# Substitutions in a minibinder against a nuclear transport factor 2 family protein

The target is a nuclear transport factor 2 family protein from the Terrabacteria group.

Target sequence: MTTEQAMKAALQHYIDGFNAGDAEAILSLFAEHATLEDPVGGPVREGRQAISEFCQRATASGAKLTLVAPITGSHSNAAAMAFIADTVRNGKRVNIQAIDVMTFDDSGKIASMRAYWGPEDLKIL

Starting binder: KLMTFDELVYIYEKYGDDLSPDVLRKLKQLIYYTFALGSNSSDDPKIKEKFEKFYKKEISRLQKEFEKDLKEFLKKNGL

Folding the sequences together gives this model.
């Protein structure tokens, strides 16, 4: 079992990795067979190859994530964060308000990530 | 024929402030899915085909609804 402090640190490292453009640092946070669903209701990425491709595309866009509240733990193997993502997609500036919920395995790696945002939470600037 | 990201963004820029919330939501969803389809690449053909199939199906469904809404909007505004 991982600690609440370790889970919160992992979410902070996720943000730091995106803000540094460091796809490998972000990928290293995920378990080998982790799942990633961004947005919730879209297709689910499974395993390191699919997640690596997500990390590479997201960081290549120059995504900048800003927390809007302190990272939040749980009474179990999960933690969550609320943030605004600023990025460029096909030359257009995009702002998404999102909540990520992550679960963790016994080694402290992200076992699943689900990103909650709907079309109303997306702004094209 | 599926609408493209650029076509949908053009509609958003031209009419977005005038569309009802429900129609605007559909347009934003289409914008995201067309972008996601266009940026979908993978070295694994099975992963690529799975995601392409998902995005194309959702775009087609949403586009039919959106085109109806857009026609009604344009007619109501003399366009």
């Amino acid at each position: 079992m991982t600690t609440e402090q370790a889970m919160k640190a992992a979410l902070q490292h996720y943000i730091d990795g995106f803000n540094a453009g460091d796809a490998e640092a972000i990928l290293s946070l995920f378990a080998e067979h982790a799942t990633l669903e961004d947005p919730v209701g879209g297709p689910v990425r499974e395993g390191r190859q699919a997640i690596s491709e997500f990390c590479q595309r997201a960081t290549a866009s120059g995504a900048k994530l800003t927390l809007v509240a302190p990272i939040t733990g749980s009474h179990s193997n999960a933690a969550a964060m609320a943030f605004i993502a600023d990025t460029v997609r096909n030359g257009k500036r995009v702002n998404i308000q999102a909540i990520d919920v992550m679960t963790f395995d016994d080694s402290g790696k992200i076992a699943s990530m689900r990103a909650y945002w709907g079309p109303e939470d997306l702004k094209i600037l | 024929k599926l609408m493209t990201f650029d076509e949908l963004v053009y509609i958003y820029e031209k009419y977005g402030d005038d569309l009802s919330p429900d129609v605007l939501r559909k347009l934003k969803q289409l914008i995201y899915y067309t972008f996601a389809l266009g940026s979908n690449s993978s070295d694994d053909p099975k992963i690529k085909e799975k995601f392409e199939k998902f995005y194309k199906k959702e775009i087609s469904r949403l586009q039919k609804e959106f085109e109806k809404d857009l026609k009604e909007f344009l007619k109501k505004n003399g366009l």

Every structure and effect described here is a computational prediction, not a measurement.

## Step 1: F51W

Is F51W predicted to be affinity-enhancing, affinity-reducing or affinity-neutral?

Result: Affinity-reducing, by a large predicted margin. The binder's Phe51, in helix 3, rests against the target's Pro43 and Arg45, and tryptophan keeps both partners. The contacts do not explain the drop, though the bulkier ring may fit poorly. The starting design stays.

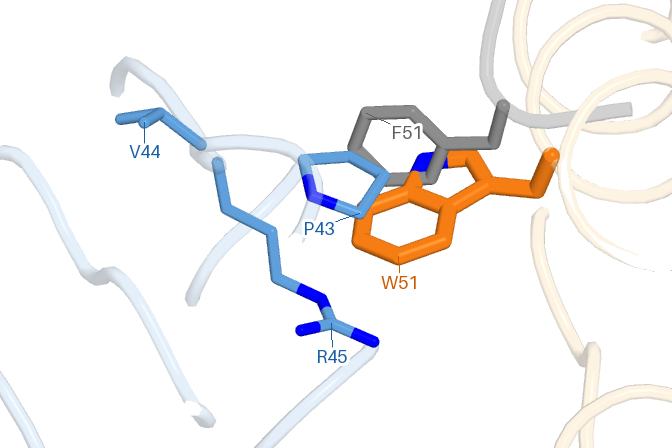
F51W beside the target's Pro43, Val44 and Arg45, with the old side chain gray, the new one orange and target residues blue. Here and below, any dashes link polar atoms that lie close in one sampled model; the description keeps to bonds found in a majority of the models.

## Step 2: L74K

Is predicted binding better after L74K, or not?

Result: Not better; it is about the same. Neither leucine nor lysine at this helix 3 position makes a lasting contact with the target, which probably explains the indifference. Leu74 stays.

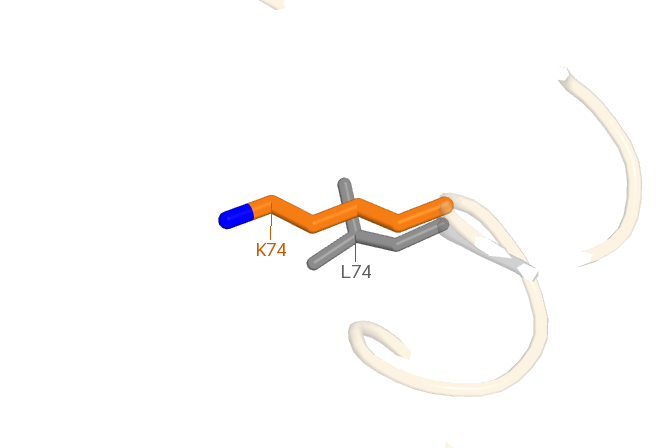
L74K, with no target residue near enough to be drawn.

## Step 3: L19M, K50R and L70Y

Do L19M, K50R and L70Y together help or hurt?

Result: Neither, in the prediction. Binder positions 19, in a loop, and 70, in helix 3, have no stable target contact before or after. Lys50, also in helix 3, only grazes the target's Val44, whereas arginine hydrogen-bonds to its backbone. The set shows no net benefit despite that bond and is dropped.

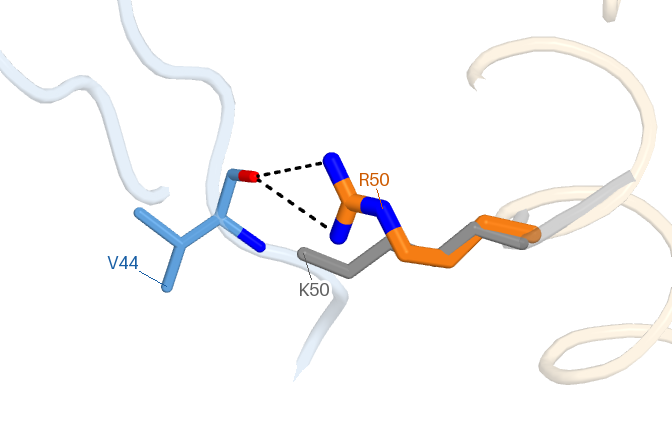
K50R beside the target's Val44.

## Step 4: F35M

Is F35M worth making?

Result: Not for binding; no change is expected. The binder's Phe35, in helix 2, lies against the target's Arg89 and Asn90. Methionine keeps only Arg89, while the binder's Lys28 gains contact with the target's Leu122. A flexible hydrophobic chain seems an adequate substitute for the ring, but Phe35 stays.

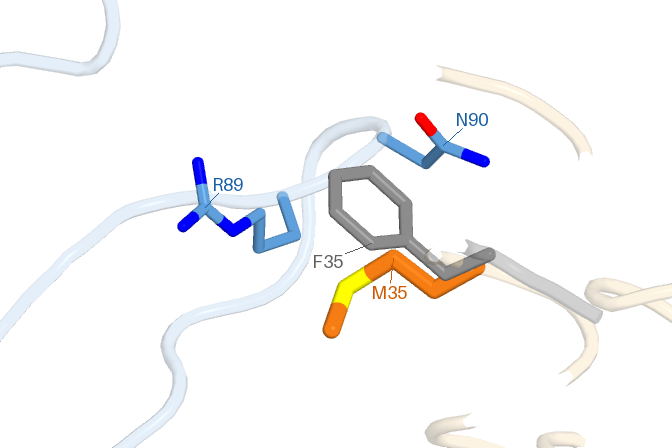
F35M beside the target's Arg89 and Asn90.

## Step 5: K50M

Which is predicted to bind more tightly, the K50M variant or the best design so far?

Result: The best design so far, which stays. Lysine and methionine both just brush the target's Val44, so the contacts offer no explanation. Since arginine is tolerated in step 3, the positive charge may matter here.

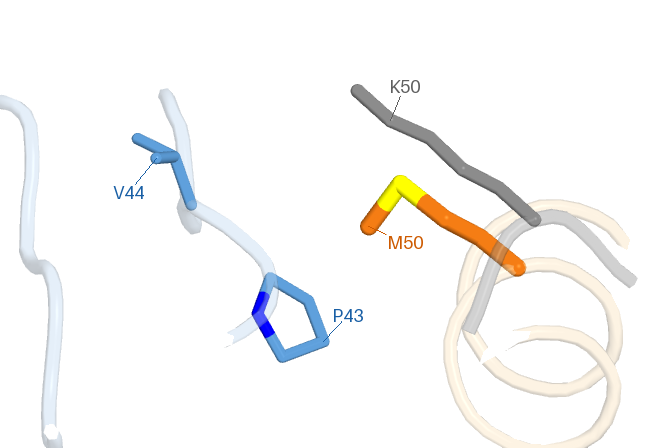
K50M beside the target's Pro43 and Val44.

## Step 6: V9Q, Y32K and F35Y

Do V9Q, Y32K and F35Y together enhance binding?

Result: No, predicted binding is greatly diminished, and the variant cannot be placed reliably on the target. Beforehand, the binder's Val9 in helix 1 touches the target's Lys92, Tyr32 in helix 2 nestles among Pro39, Arg89, Trp117 and Leu122, and Phe35 meets Arg89 and Asn90. Lysine seems ill suited to Tyr32's largely nonpolar site, but no single substitution can be blamed. None is kept.

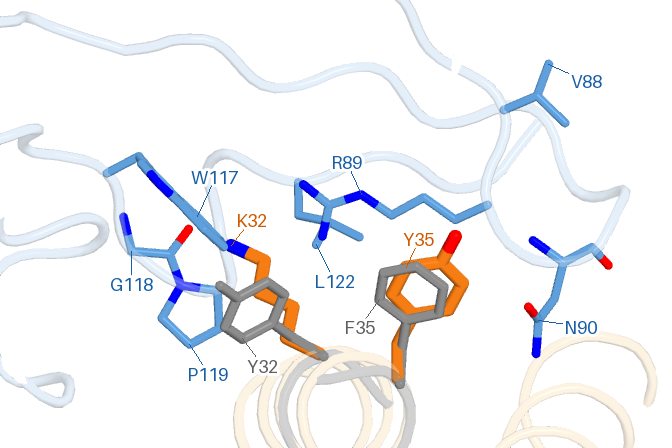
Y32K and F35Y, with the variant laid onto the earlier pose, near the target's Arg89, Asn90, Trp117 and Leu122.

## Step 7: S41Y

How would you categorise S41Y: affinity-enhancing, affinity-reducing or affinity-neutral?

Result: Affinity-neutral, as modelled. The binder's loop residue Ser41 skims the target's Glu53 and Arg57. Tyr41 makes a backbone hydrogen bond to the target's Arg45, and neighbouring Asn40 makes one to Arg57. The ring itself seems to add little, and Ser41 stays.

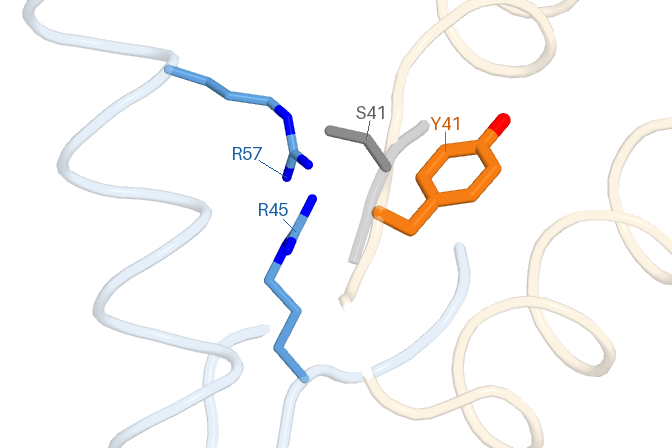
S41Y beside the target's Arg45 and Arg57.

## Step 8: D43R

Is binding better after D43R, or not?

Result: It is predicted to be worse. The binder's loop residue Asp43 hydrogen-bonds through its backbone to the target's Glu53, despite their like charges. Arginine might seem a natural partner, but it forms no salt bridge and only grazes the target's Gln56. The backbone bond disappears, as does the bond from the binder's Ser42 to Glu53, suggesting that the loop's shape matters more than the repulsion. Asp43 stays.

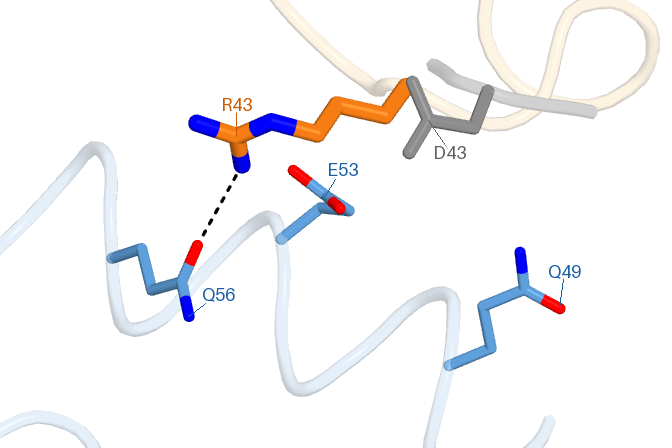
D43R beside the target's Gln49, Glu53 and Gln56.

## Step 9: R25K

Does R25K help or hurt?

Result: It hurts predicted binding. The binder's Arg25, in helix 2, leans on the target's Pro119 and Glu120 and forms a salt bridge with the latter. Lysine keeps the charge but touches only Pro119. Arginine's longer reach and broad charged tip probably make the bridge possible, and it stays.

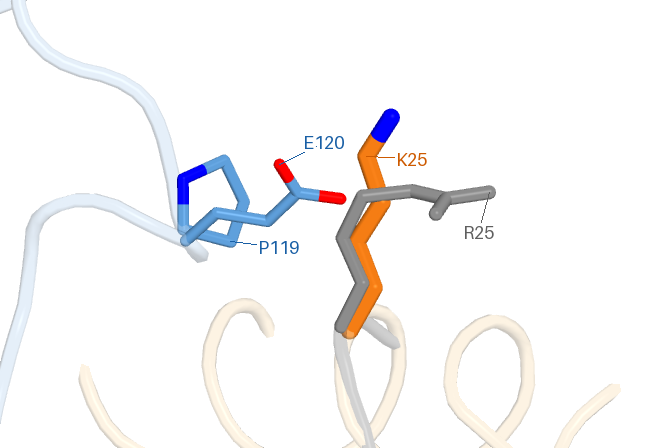
R25K beside the target's Pro119 and Glu120.

## Step 10: Y33R, F35M and F51L

Is the combination of Y33R, F35M and F51L worth making?

Result: Probably not; binding is predicted to fall steeply. In helix 2, Arg33 loses tyrosine's faint contact with the target's Gly41, while Met35 touches Thr87, Arg89 and Val94 and makes a backbone bond to Arg89. The binder's Leu51 keeps Arg45 but trades Pro43 for Glu53. F35M alone is neutral, so suspicion falls on the other two or on the combination. All are discarded.

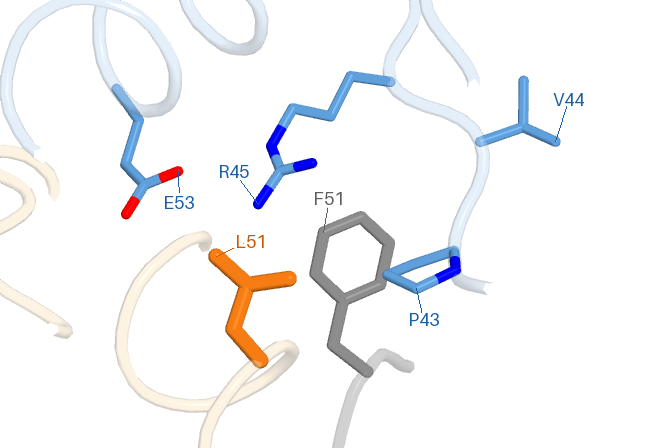
F51L beside the target's Pro43, Val44, Arg45 and Glu53.

## Step 11: Q29N, F35Y and K50E

Which binds more tightly, the variant with Q29N, F35Y and K50E or the best design so far?

Result: The best design so far, by a wide predicted margin, and it stays. The variant has no dependable pose, so its contacts are unknown. It shortens the binder's Gln29, which meets the target's Pro119 from helix 2, adds a hydroxyl to Phe35 and reverses the charge at position 50. F35Y also appears in step 6, making it suspect, though neither step isolates it.

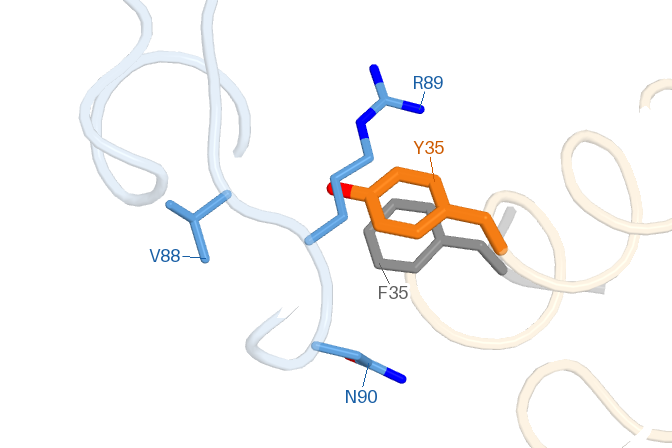
F35Y, with the variant laid onto the earlier pose, near the target's Val88, Arg89 and Asn90.

## Step 12: S42V

Does S42V enhance binding to the target?

Result: No, predicted binding is diminished. The hydroxyl-bearing Ser42, in the binder's loop, hydrogen-bonds to the target's Glu53. Valine touches Glu53 but has no hydroxyl to offer, and a nonpolar group beside a carboxylate is probably a poor exchange. Ser42 stays.

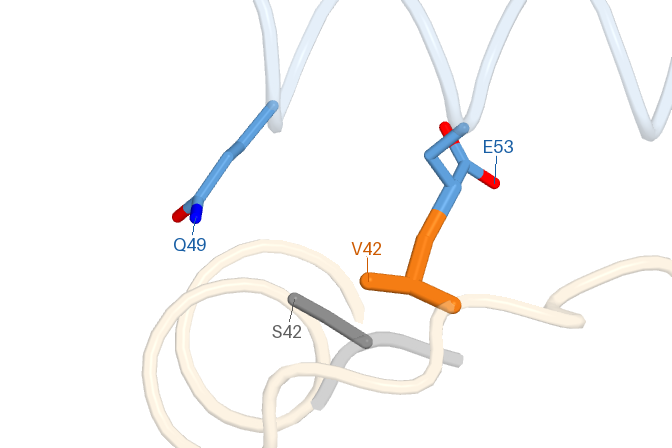
S42V beside the target's Gln49 and Glu53.

## Step 13: R25V, D43Y and F51H

Taken together, are R25V, D43Y and F51H affinity-enhancing, affinity-reducing or affinity-neutral?

Result: Strongly affinity-reducing, in the prediction. The binder's Val25 still touches the target's Pro119 and Glu120 but cannot form the salt bridge. Tyr43 keeps the backbone bond to Glu53 and lies against it and Gln49, while the more polar His51 retains Pro43 and Arg45. The missing bridge is a plausible contributor, but the effects cannot be separated. None is kept.

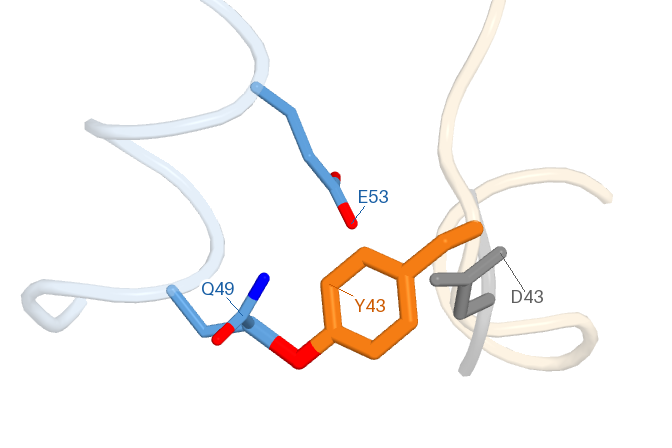
D43Y beside the target's Gln49 and Glu53.

## Step 14: Y32V

Is binding better after Y32V, or not?

Result: No, it is computed to be worse. Valine keeps the target's Trp117 and Leu122 and gains Pro119, but loses Pro39 and Arg89. The binder shifts, and its Arg25 and Lys28 come away from Pro119. Valine is probably too small to span the site that the ring fills, so Tyr32 stays.

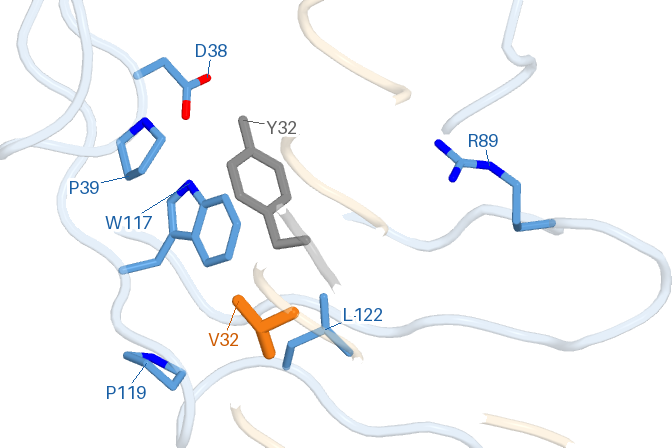
Y32V among the target's Pro39, Arg89, Trp117, Pro119 and Leu122.

## Step 15: R25M

Does R25M help or hurt?

Result: It hurts predicted binding badly. Methionine keeps the target's Pro119 but loses Glu120 and the salt bridge. Lysine loses the same bridge at a smaller cost, so a positive charge nearby may help even without direct pairing. Arg25 stays.

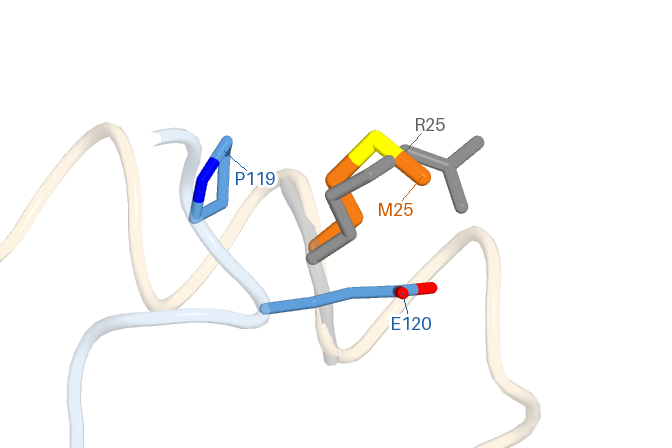
R25M beside the target's Pro119 and Glu120.

## Step 16: F5Y, R25V and F35T

Are F5Y, R25V and F35T worth making together?

Result: Probably not; a large fall in binding is expected. The binder's Phe5, in helix 1, touches the target's Asn90 and Lys92, whereas tyrosine keeps only Asn90. Val25 again lacks the bridge to Glu120, and the small Thr35 keeps Arg89 but loses Asn90. Each gives something up, their shares are unknown, and the set is dropped.

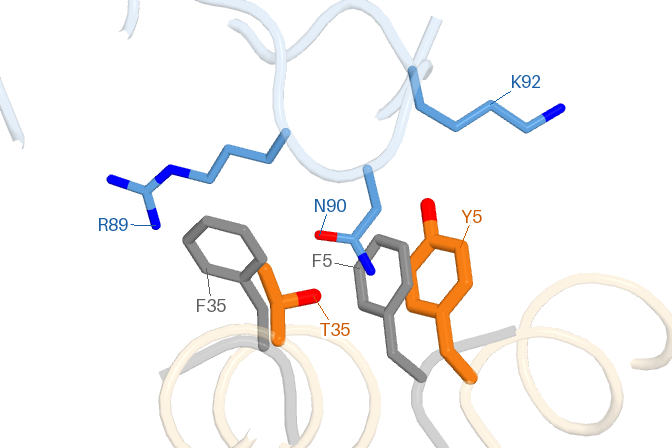
F5Y and F35T beside the target's Arg89, Asn90 and Lys92.

## Step 17: K28W, Y32V and N40D

Which binds more tightly, the variant with K28W, Y32V and N40D or the best design so far?

Result: The prediction favors the best design so far, which stays. In helix 2, Trp28 keeps lysine's hydrogen bond to the backbone of the target's Leu122 and adds one to that of Pro119. In the loop, Asp40 forms a salt bridge with the target's Arg57, where asparagine has no lasting contact. However, Val32 touches only Pro119 and Leu122, the pose shifts, and the binder's Glu13 loses its bridge to the target's Lys92. Y32V is unfavorable alone and may account for the decline.

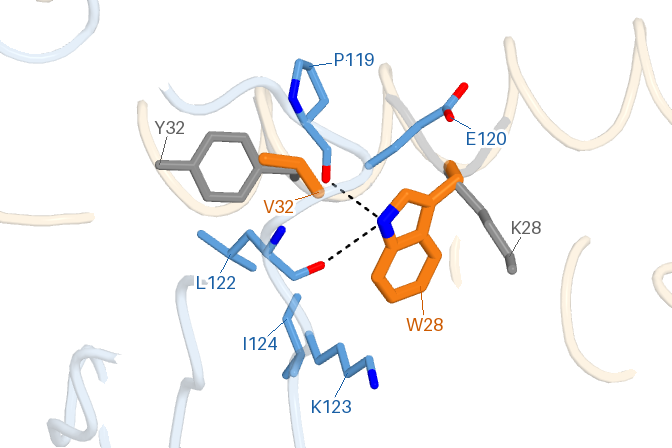
K28W and Y32V, with the old binder laid onto the new pose, near the target's Pro119, Glu120, Leu122 and Ile124.

## Step 18: F5W

Does F5W enhance binding to the target?

Result: Yes, predicted binding is enhanced. Tryptophan keeps phenylalanine's contacts with the target's Asn90 and Lys92 and also reaches Arg89. Its broad ring probably suits the long side chains of arginine and lysine, whose stems offer nonpolar surface. F5W is carried forward into the new best design so far.

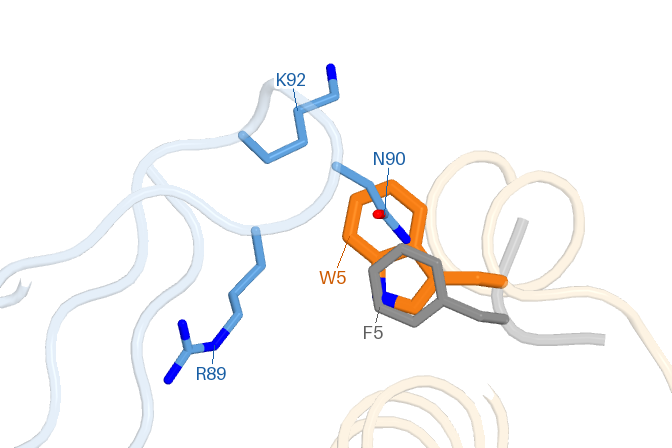
F5W beside the target's Arg89, Asn90 and Lys92.

## Step 19: Y32F, S41P and I47L

Added to F5W, are Y32F, S41P and I47L affinity-enhancing, affinity-reducing or affinity-neutral?

Result: Affinity-enhancing, as modelled, and all three are kept. In the F5W design, Tyr32 touches the target's Pro39 and Trp117; phenylalanine keeps both and adds Gly118 and Pro119. Pro41 rests against the target's Arg57, replacing serine's backbone bond to it. Leu47, in helix 3, touches Ala50 just as isoleucine does.

The pose also shifts. The binder's Trp5 leaves the target's Asn90 for Val94 and Ile124, Asp6 hydrogen-bonds to Asn90, and Arg25 loses its packing against Pro119 and Glu120. Removing the hydroxyl may let the ring settle better, and proline may stiffen the loop, but no substitution can be credited alone.

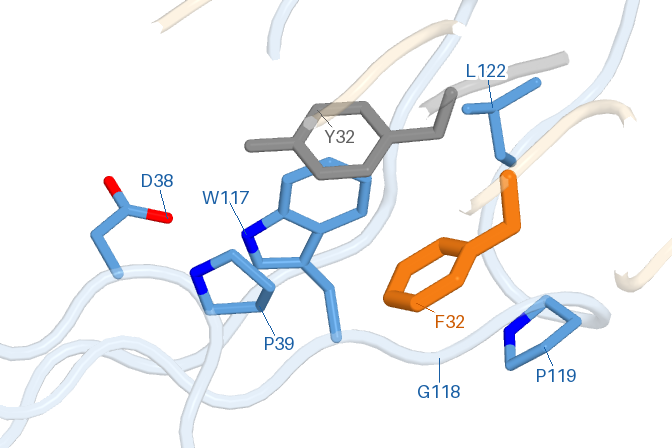
Y32F among the target's Pro39, Trp117, Gly118, Pro119 and Leu122.

## The final design

The best design overall carries F5W, Y32F, S41P and I47L. It is predicted to bind far better than the start, and its interface is modelled with confidence.

Final binder: KLMTWDELVYIYEKYGDDLSPDVLRKLKQLIFYTFALGSNPSDDPKLKEKFEKFYKKEISRLQKEFEKDLKEFLKKNGL

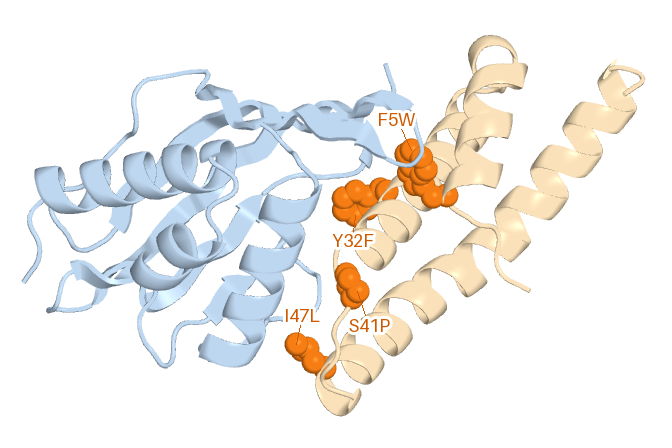
The whole final complex, with the target pale blue, the binder pale orange and the side chains that differ from the start as orange spheres.

## What this target wants

The predictions favor large hydrophobic side chains at several binder positions. Trp5 covers the target's Arg89, Lys92, Val94 and Ile124, and Phe32 lies against Pro39 and Trp117 through Pro119. Phe35 contacts Arg89, Val94, Ile96, Trp117 and Leu122, although methionine is tolerated there in the starting design. Phe51, Phe54 and Tyr55 gather around the target's Pro43.

Polar partners complete the modelled interface. The binder's Glu13 pairs with the target's Lys92, Asp6 bonds to Asn90, and Ser42 and the backbone of Asp43 hold Glu53. A positive charge is favored at binder position 50, near the Val44 backbone, and another beside the target's Glu120. Arg25 supplies that salt bridge in the starting pose and Lys28 in the final one.

The predictions argue against shrinking position 32 to valine, enlarging Phe51 to tryptophan, replacing Ser42 with valine or Asp43 with arginine, and removing the charge at position 50. In the starting pose, they also disfavor every replacement tried for Arg25, even lysine.